Client: The target is the mitochondrial NADPH-dependent 3-demethoxyubiquinone 3-hydroxylase of Caenorhabditis elegans.

Target sequence: AHTAASRQALIEKIIRVDHAGELGADRIYAGQLAVLQGSSVGSVIKKMWDEEKEHLDTMERLAAKHNVPHTVFSPVFSVAAYALGVGSALLGKEGAMACTIAVEELIGQHYNDQLKELLADDPETHKELLKILTRLRDEELHHHDTGVEHDGMKAPAYSALKWIIQTGCKGAIAIAEKI

Starting nanobody: QGQLVESGGGLVQPGGSLRLSCADAGDIFEFLYMAWYRQAPGKERELVARISSTGRTYYADFVKGRFTISRDNAKSTLYLQMNSLKPEDTAMYYCARRDLSGDVFTYGYWGQGTRVTVSA

Predicted complex (target, then binder):
Amino acid sequence: AHTAASRQALIEKIIRVDHAGELGADRIYAGQLAVLQGSSVGSVIKKMWDEEKEHLDTMERLAAKHNVPHTVFSPVFSVAAYALGVGSALLGKEGAMACTIAVEELIGQHYNDQLKELLADDPETHKELLKILTRLRDEELHHHDTGVEHDGMKAPAYSALKWIIQTGCKGAIAIAEKI
Amino acid sequence: QGQLVESGGGLVQPGGSLRLSCADAGDIFEFLYMAWYRQAPGKERELVARISSTGRTYYADFVKGRFTISRDNAKSTLYLQMNSLKPEDTAMYYCARRDLSGDVFTYGYWGQGTRVTVSA
Repeated sequence: AHTAASRQALIEKIIRVDHAGELGADRIYAGQLAVLQGSSVGSVIKKMWDEEKEHLDTMERLAAKHNVPHTVFSPVFSVAAYALGVGSALLGKEGAMACTIAVEELIGQHYNDQLKELLADDPETHKELLKILTRLRDEELHHHDTGVEHDGMKAPAYSALKWIIQTGCKGAIAIAEKI
Repeated sequence: QGQLVESGGGLVQPGGSLRLSCADAGDIFEFLYMAWYRQAPGKERELVARISSTGRTYYADFVKGRFTISRDNAKSTLYLQMNSLKPEDTAMYYCARRDLSGDVFTYGYWGQGTRVTVSA
């Protein structure tokens, strides 16, 4: 259980990090669609992007409700994420889907870890946040599965690509947790 | 732990229906991503359907609208309504859940299974 002060700090950290993650996901999908819009996978990417727009909107409403400023690195993360989206899509459908797998696996696990912490603290106090994060986690699990279903694991050098992307994402999360 | 208990299996004629149930004894059912898998003798387990904690569903291609996955969070129970059953549906059916502990991308908990036999 947390004190009132440490509980507020936990909530603010969660919102700041999750907003950064959803901004990144939104920008990644935007970049991927810029390259693959006319391809057979374009409609799949568009659907996932529309869902990430709703996730980002949800995090912006939570940030406003709790008076939580975005990470100071939001503009940098936005540009880097868009570049990652474009770059992965230039490797073809499999590259774009490999990026989706890597990012959604990490974001989905991160949401799940946050749910565990909120449940361990006080489920009743965190009822709204638990409901929101559970839904978002499950939608990221679905996006991950979509990437697998559309041949993301067949990307050339898939394991290396996944490791590079996830290492970068972990760094961004660590930064956003602090500032 | 092994807290998933399936029921509702049995012997049925082709074209018949069965409703499988999976009771979860745990207290966090509303947070769980659930699935039904099946395994025919000599074959690997295969996904039948999955359902998110919020009720979003996905089905394997072979289902073709014949099965419906659903959940009742108040009763901590997962269901699989199977209609228009075919001899090819004969298998052991397993309830599975993704878990909050460890790797959320794996199904860490499985029931013992319930047998479905479609006579032909």

Consultant: Every structure and binding outcome here is predicted by computation rather than measured.

Client: The first step makes Arg56Asn and Leu100Lys in the binder, numbering each chain sequentially. Arg56, in CDR2, pairs with target Glu51 and touches His142, near Lys47. Leu100, in CDR3, rests on target Lys116, with backbone hydrogen bonds to it and Asn112. Worth it?

Consultant: Probably not; binding is predicted to fall sharply. No reliable bound arrangement emerges. Losing a salt bridge or placing a positive charge beside target Lys116 could be responsible, but the substitutions cannot be separated. The starting design remains the template, meaning the best so far.

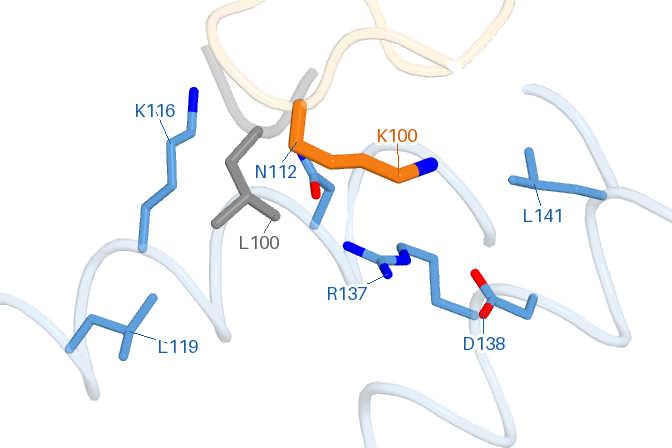
Binder Leu100Lys near target Asn112 and Lys116, with the old side chain gray, the new one orange and target residues blue. Only one of the repeated predictions is pictured each time, with dashes for its possible hydrogen bonds; some don't hold up in repeat predictions, and the text doesn't count them.

Client: In CDR3, Ser101 only grazes target Lys116. What does Ser101Asp do to the strength of the complex?

Consultant: It is predicted to strengthen it. Asp101 gains a backbone hydrogen bond to that lysine, and its negative charge probably suits the positive neighbour. It joins the template.

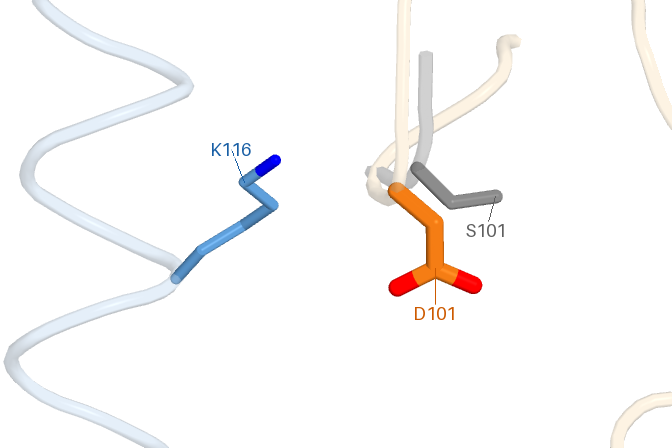
Binder Ser101Asp beside target Lys116.

Client: Ser53, in CDR2, hydrogen-bonds to target Asp138 through backbone and side chain. Does Ser53Thr retain, exceed or fall short of the template's binding?

Consultant: It retains it, in the prediction. Threonine keeps the hydroxyl and those bonds, and its extra methyl adds packing against target Thr134 and Asp138. Binder Phe31 loses touch with target Leu130, perhaps offsetting that. The template is unchanged.

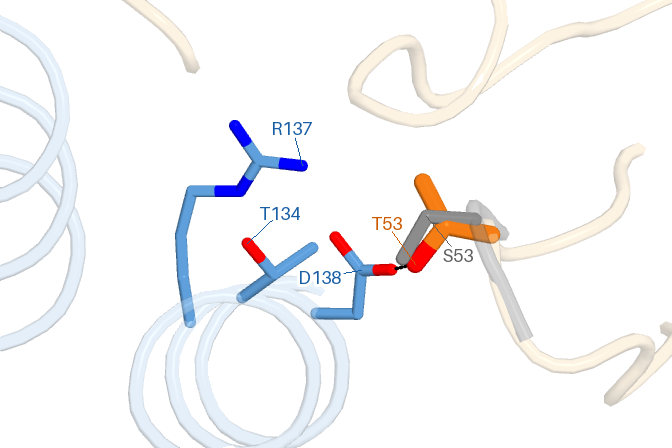
Binder Ser53Thr with target Thr134, Arg137 and Asp138.

Client: Phe105, in CDR3, lies against target Glu105, Gly108, Gln109, Leu141 and His144. What should Phe105Tyr mean for engagement?

Consultant: Probably no change in predicted engagement. Tyrosine keeps part of the packing and hydrogen-bonds to the target backbone at Glu104 and Glu105. Binder Arg56 and Arg98 lose salt bridges while Asp101 gains one, so the changes may cancel. Phe105 stays.

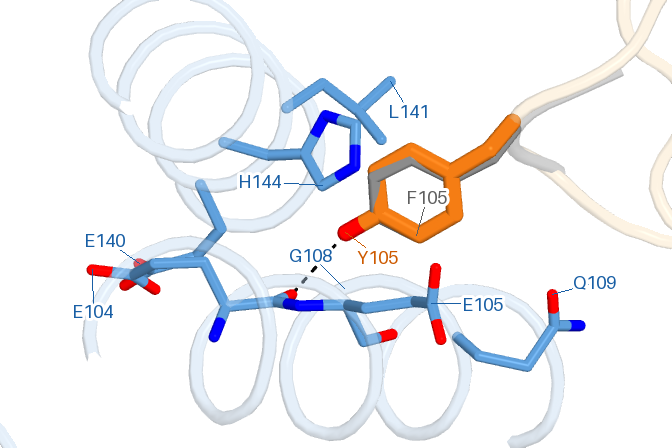
Binder Phe105Tyr among target Glu104, Glu105, Leu141 and His144.

Client: Phe31, in CDR1, contacts target Leu119, Leu130 and Thr134, with a backbone hydrogen bond to Arg137. Val104, in CDR3, contacts target Gln109, Asn112 and Leu141, with a backbone bond to Gln109. What consequence do Phe31Leu and Val104Leu have together?

Consultant: Predicted binding becomes weaker. Leu31 no longer reaches target Leu119 or Leu130, and Leu104 trades target Gln109 for Arg137, while neighbouring CDR3 backbone bonds disappear. Leucine may be too small at 31, too long at 104, or both. Neither is kept.

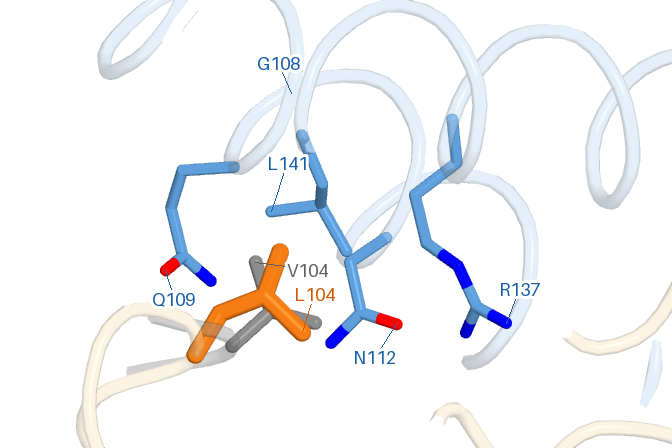
Binder Val104Leu near target Gln109, Asn112, Arg137 and Leu141.

Client: Binder Phe31 sits on that leucine patch, and Ser52, in CDR2, touches target Asp138. Does Phe31His with Ser52Tyr strengthen the binder's hold?

Consultant: No, modelled binding gets weaker. His31 merely brushes target Thr134 and Arg137. Tyr52 reaches target Leu141 and His142 and hydrogen-bonds to Asp145, but binder Ser53 loses its backbone bond to target Asp138. The smaller, polar histidine may suit the hydrophobic patch poorly, or tyrosine's bulk may displace CDR2. The template stands.

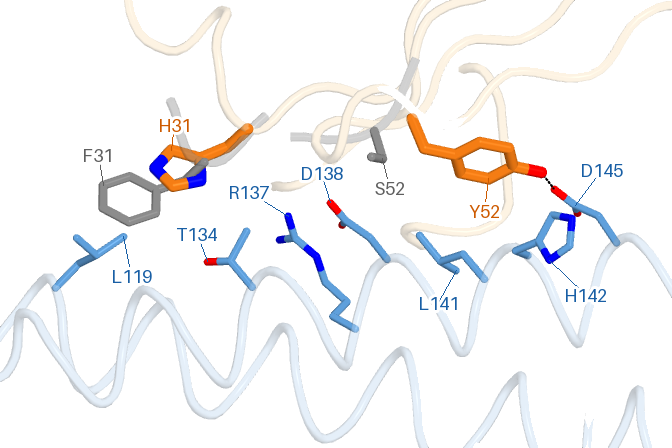
Binder Phe31His and Ser52Tyr with target Leu119, Thr134, Asp138, His142 and Asp145.

Client: I'm thinking about Phe31Tyr alone, changing the ring that meets target Leu119, Leu130 and Thr134. Worth it?

Consultant: Probably, yes. A gain in binding is predicted, and Tyr31 enters the template. It keeps phenylalanine's contacts, while binder Asp99 gains a backbone bond to target Asn112. A large aromatic ring seems to span this patch better than leucine or histidine, though the local contacts don't explain why the hydroxyl helps.

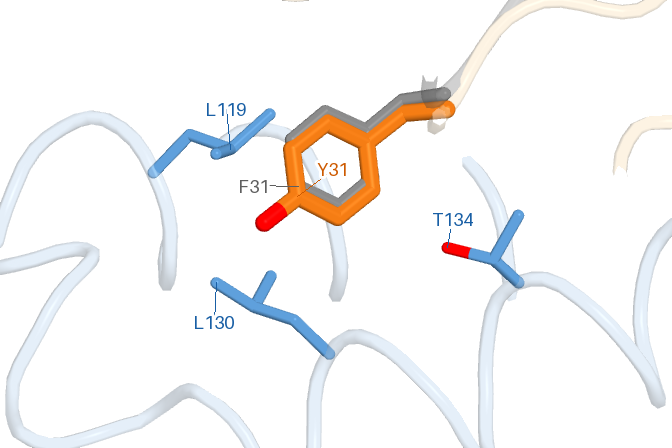
Binder Phe31Tyr against target Leu119, Leu130 and Thr134.

Client: Binder Ser53 bonds to target Asp138, and Asp103, in CDR3, scarcely reaches target Gln109. What does Ser53Thr plus Asp103Asn do to the complex's strength?

Consultant: Nothing notable is predicted. Thr53 again adds packing on target Thr134 and Asp138, and Asn103 remains at the margin, suggesting that the charge at 103 matters little. Neither is carried forward.

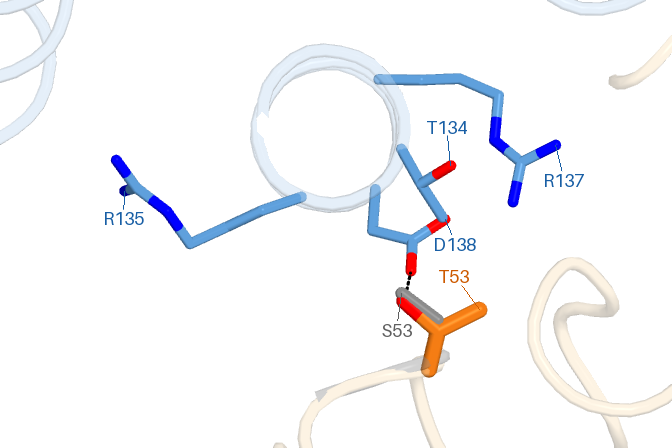
Binder Ser53Thr near target Thr134, Arg135, Arg137 and Asp138.

Client: And Ser53Thr by itself, now that Tyr31 is present? Serine still bonds to target Asp138. Does the variant match, exceed or fall short of the template?

Consultant: It is computed to match it. Threonine packs as before, and CDR3 gains contacts with target Lys116, but binder Tyr33 and Thr54 let go of target Leu141 and Arg135, respectively. That looks like an even trade, and Ser53 stays.

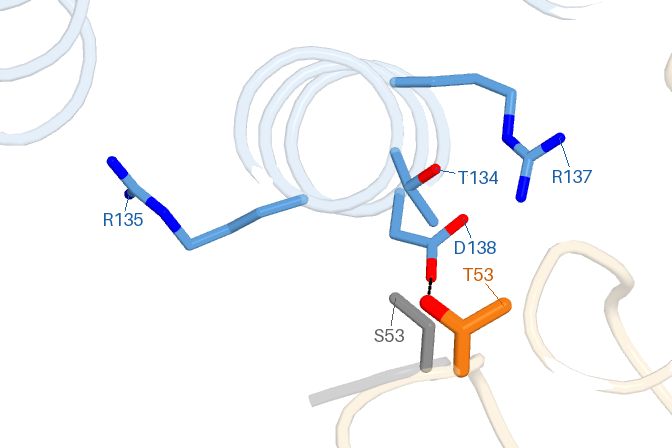
Binder Ser53Thr beside target Thr134, Arg135 and Asp138.

Client: Tyr33, in CDR1, leans on target Asp138 and Leu141, while binder Asp103 skims target Gln109. What do you expect for engagement with Tyr33Lys and Asp103Tyr?

Consultant: Probably no change, by the prediction. Lys33 finds no lasting partner despite the nearby acid, whereas Tyr103 contacts and hydrogen-bonds to target Glu105. One ring's gain may compensate for the other's loss, but neither substitution is isolated. The template stays as it is.

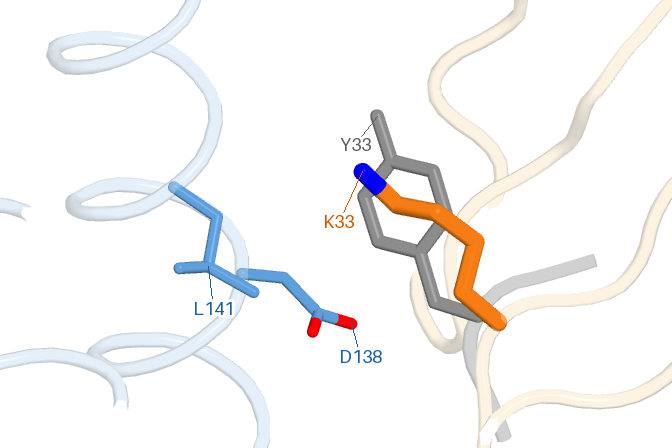
Binder Tyr33Lys with target Asp138 and Leu141.

Client: Thr54, in CDR2, touches target Arg135. What consequence does Thr54Gln have for binding?

Consultant: Essentially none is expected. The longer glutamine touches the same arginine. Elsewhere some packing appears, and binder Arg56 and Arg98 lose salt bridges. Either polar side chain seems acceptable, and Thr54 remains.

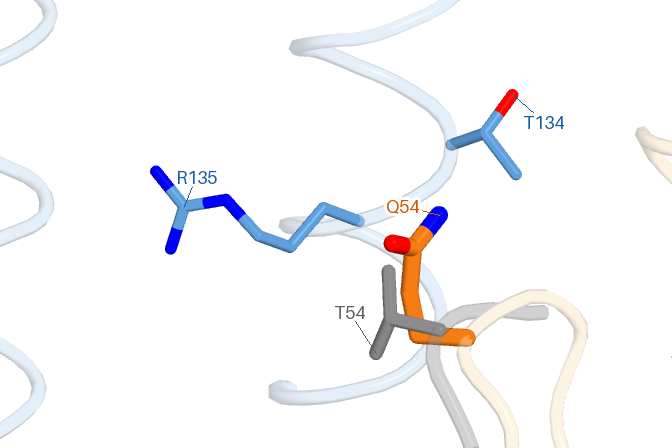
Binder Thr54Gln near target Thr134 and Arg135.

Client: The next step pairs Ser53Thr with Thr106Pro. Ser53 has its bonds to target Asp138, and Thr106, in CDR3, has no persistent target contact. Does the pair strengthen the hold?

Consultant: Yes, it strengthens predicted binding, and both enter the template. Thr53 keeps the bonds and nestles against target Thr134 and Asp138. Binder Arg50 gains a hydrogen bond to target His142, and Leu100 adds packing on target Asn112 and Lys116, though backbone bonds to Asn112 are lost. Pro106 has no stable contact either. Since threonine alone is neutral, proline may help indirectly by restricting the loop's shape.

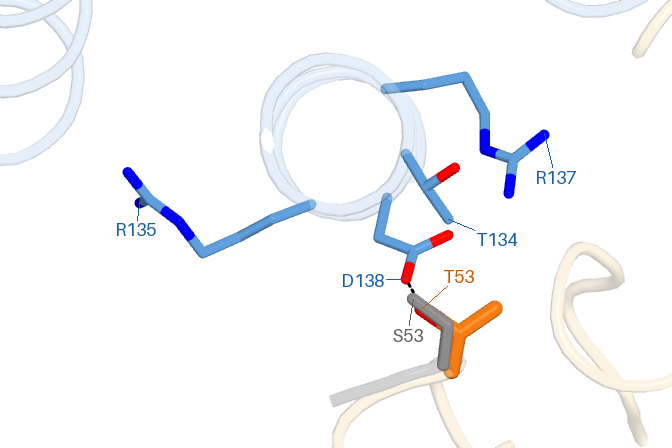
Binder Ser53Thr among target Thr134, Arg135, Arg137 and Asp138.

Client: Binder Thr53 now fits against target Thr134 and bonds to Asp138. Does Thr53Lys retain, exceed or fall short of the template's binding?

Consultant: It falls far short in the prediction, with no dependable placement on the target. Lysine might seem a natural partner for aspartate, but it removes the hydroxyl and is probably too long for this spot. Thr53 stays.

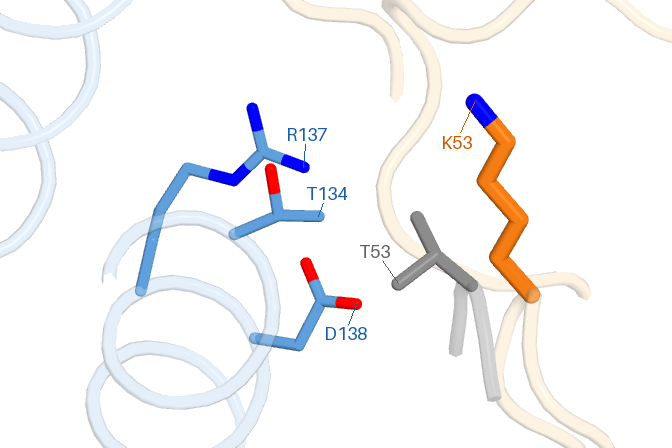
Binder Thr53Lys with target Thr134, Arg137 and Asp138.

Client: What about Thr53Ser, removing the methyl beside target Thr134 and Asp138 while keeping binder Pro106? How should engagement respond?

Consultant: Weaker engagement is predicted. Serine preserves the hydrogen bonds but loses the packing, and binder Tyr31, Tyr33 and Arg50 also give up contacts, despite gains at Arg56 and Tyr58. The methyl thus appears to matter with Pro106 present, although it makes no clear difference without it. The template keeps threonine.

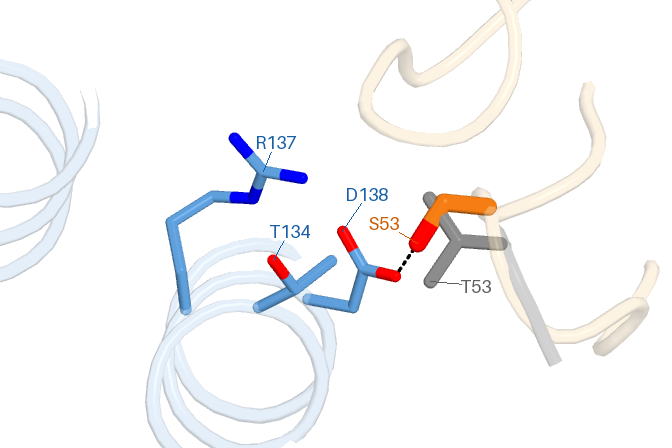
Binder Thr53Ser with target Thr134, Arg137 and Asp138.

Client: Which design comes out best overall?

Consultant: The one carrying Phe31Tyr, Ser53Thr, Ser101Asp and Thr106Pro. It is predicted to bind far better than the start, with moderate confidence in the modelled interface.

Final sequence: QGQLVESGGGLVQPGGSLRLSCADAGDIFEYLYMAWYRQAPGKERELVARISTTGRTYYADFVKGRFTISRDNAKSTLYLQMNSLKPEDTAMYYCARRDLDGDVFPYGYWGQGTRVTVSA

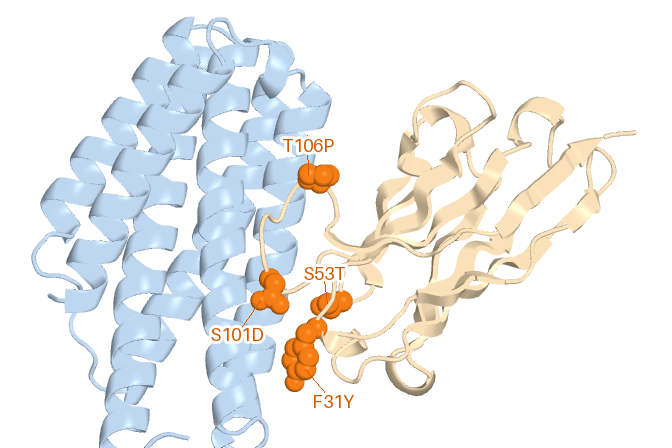
The whole final complex, with the target pale blue, the binder pale orange and side chains that differ from the start as orange spheres.

Client: So what does this target want from a binder?

Consultant: On this helical surface, the predictions favor a large aromatic at binder position 31, preferably tyrosine, covering target Leu119, Leu130 and Thr134. At 53 they favor a small hydroxyl side chain bonding to target Asp138, best as threonine accompanied by Pro106. At 101 they favor aspartate, which ends up in a salt bridge with target Lys116.

Around these, binder Arg50, Arg56 and Arg98 meet the target acids Glu51, Asp145 and Glu149, while binder Tyr33, Leu100, Val104 and Phe105 supply packing. Their individual importance is less certain.

The predictions argue most directly against lysine at 53. They also disfavor Arg56Asn with Leu100Lys, Phe31Leu with Val104Leu, and Phe31His with Ser52Tyr, though only as pairs. Extra hydrogen bonds, as with Phe105Tyr, need not bring a gain; what the predictions favor is complementary charge and snug packing that preserve the fit already there.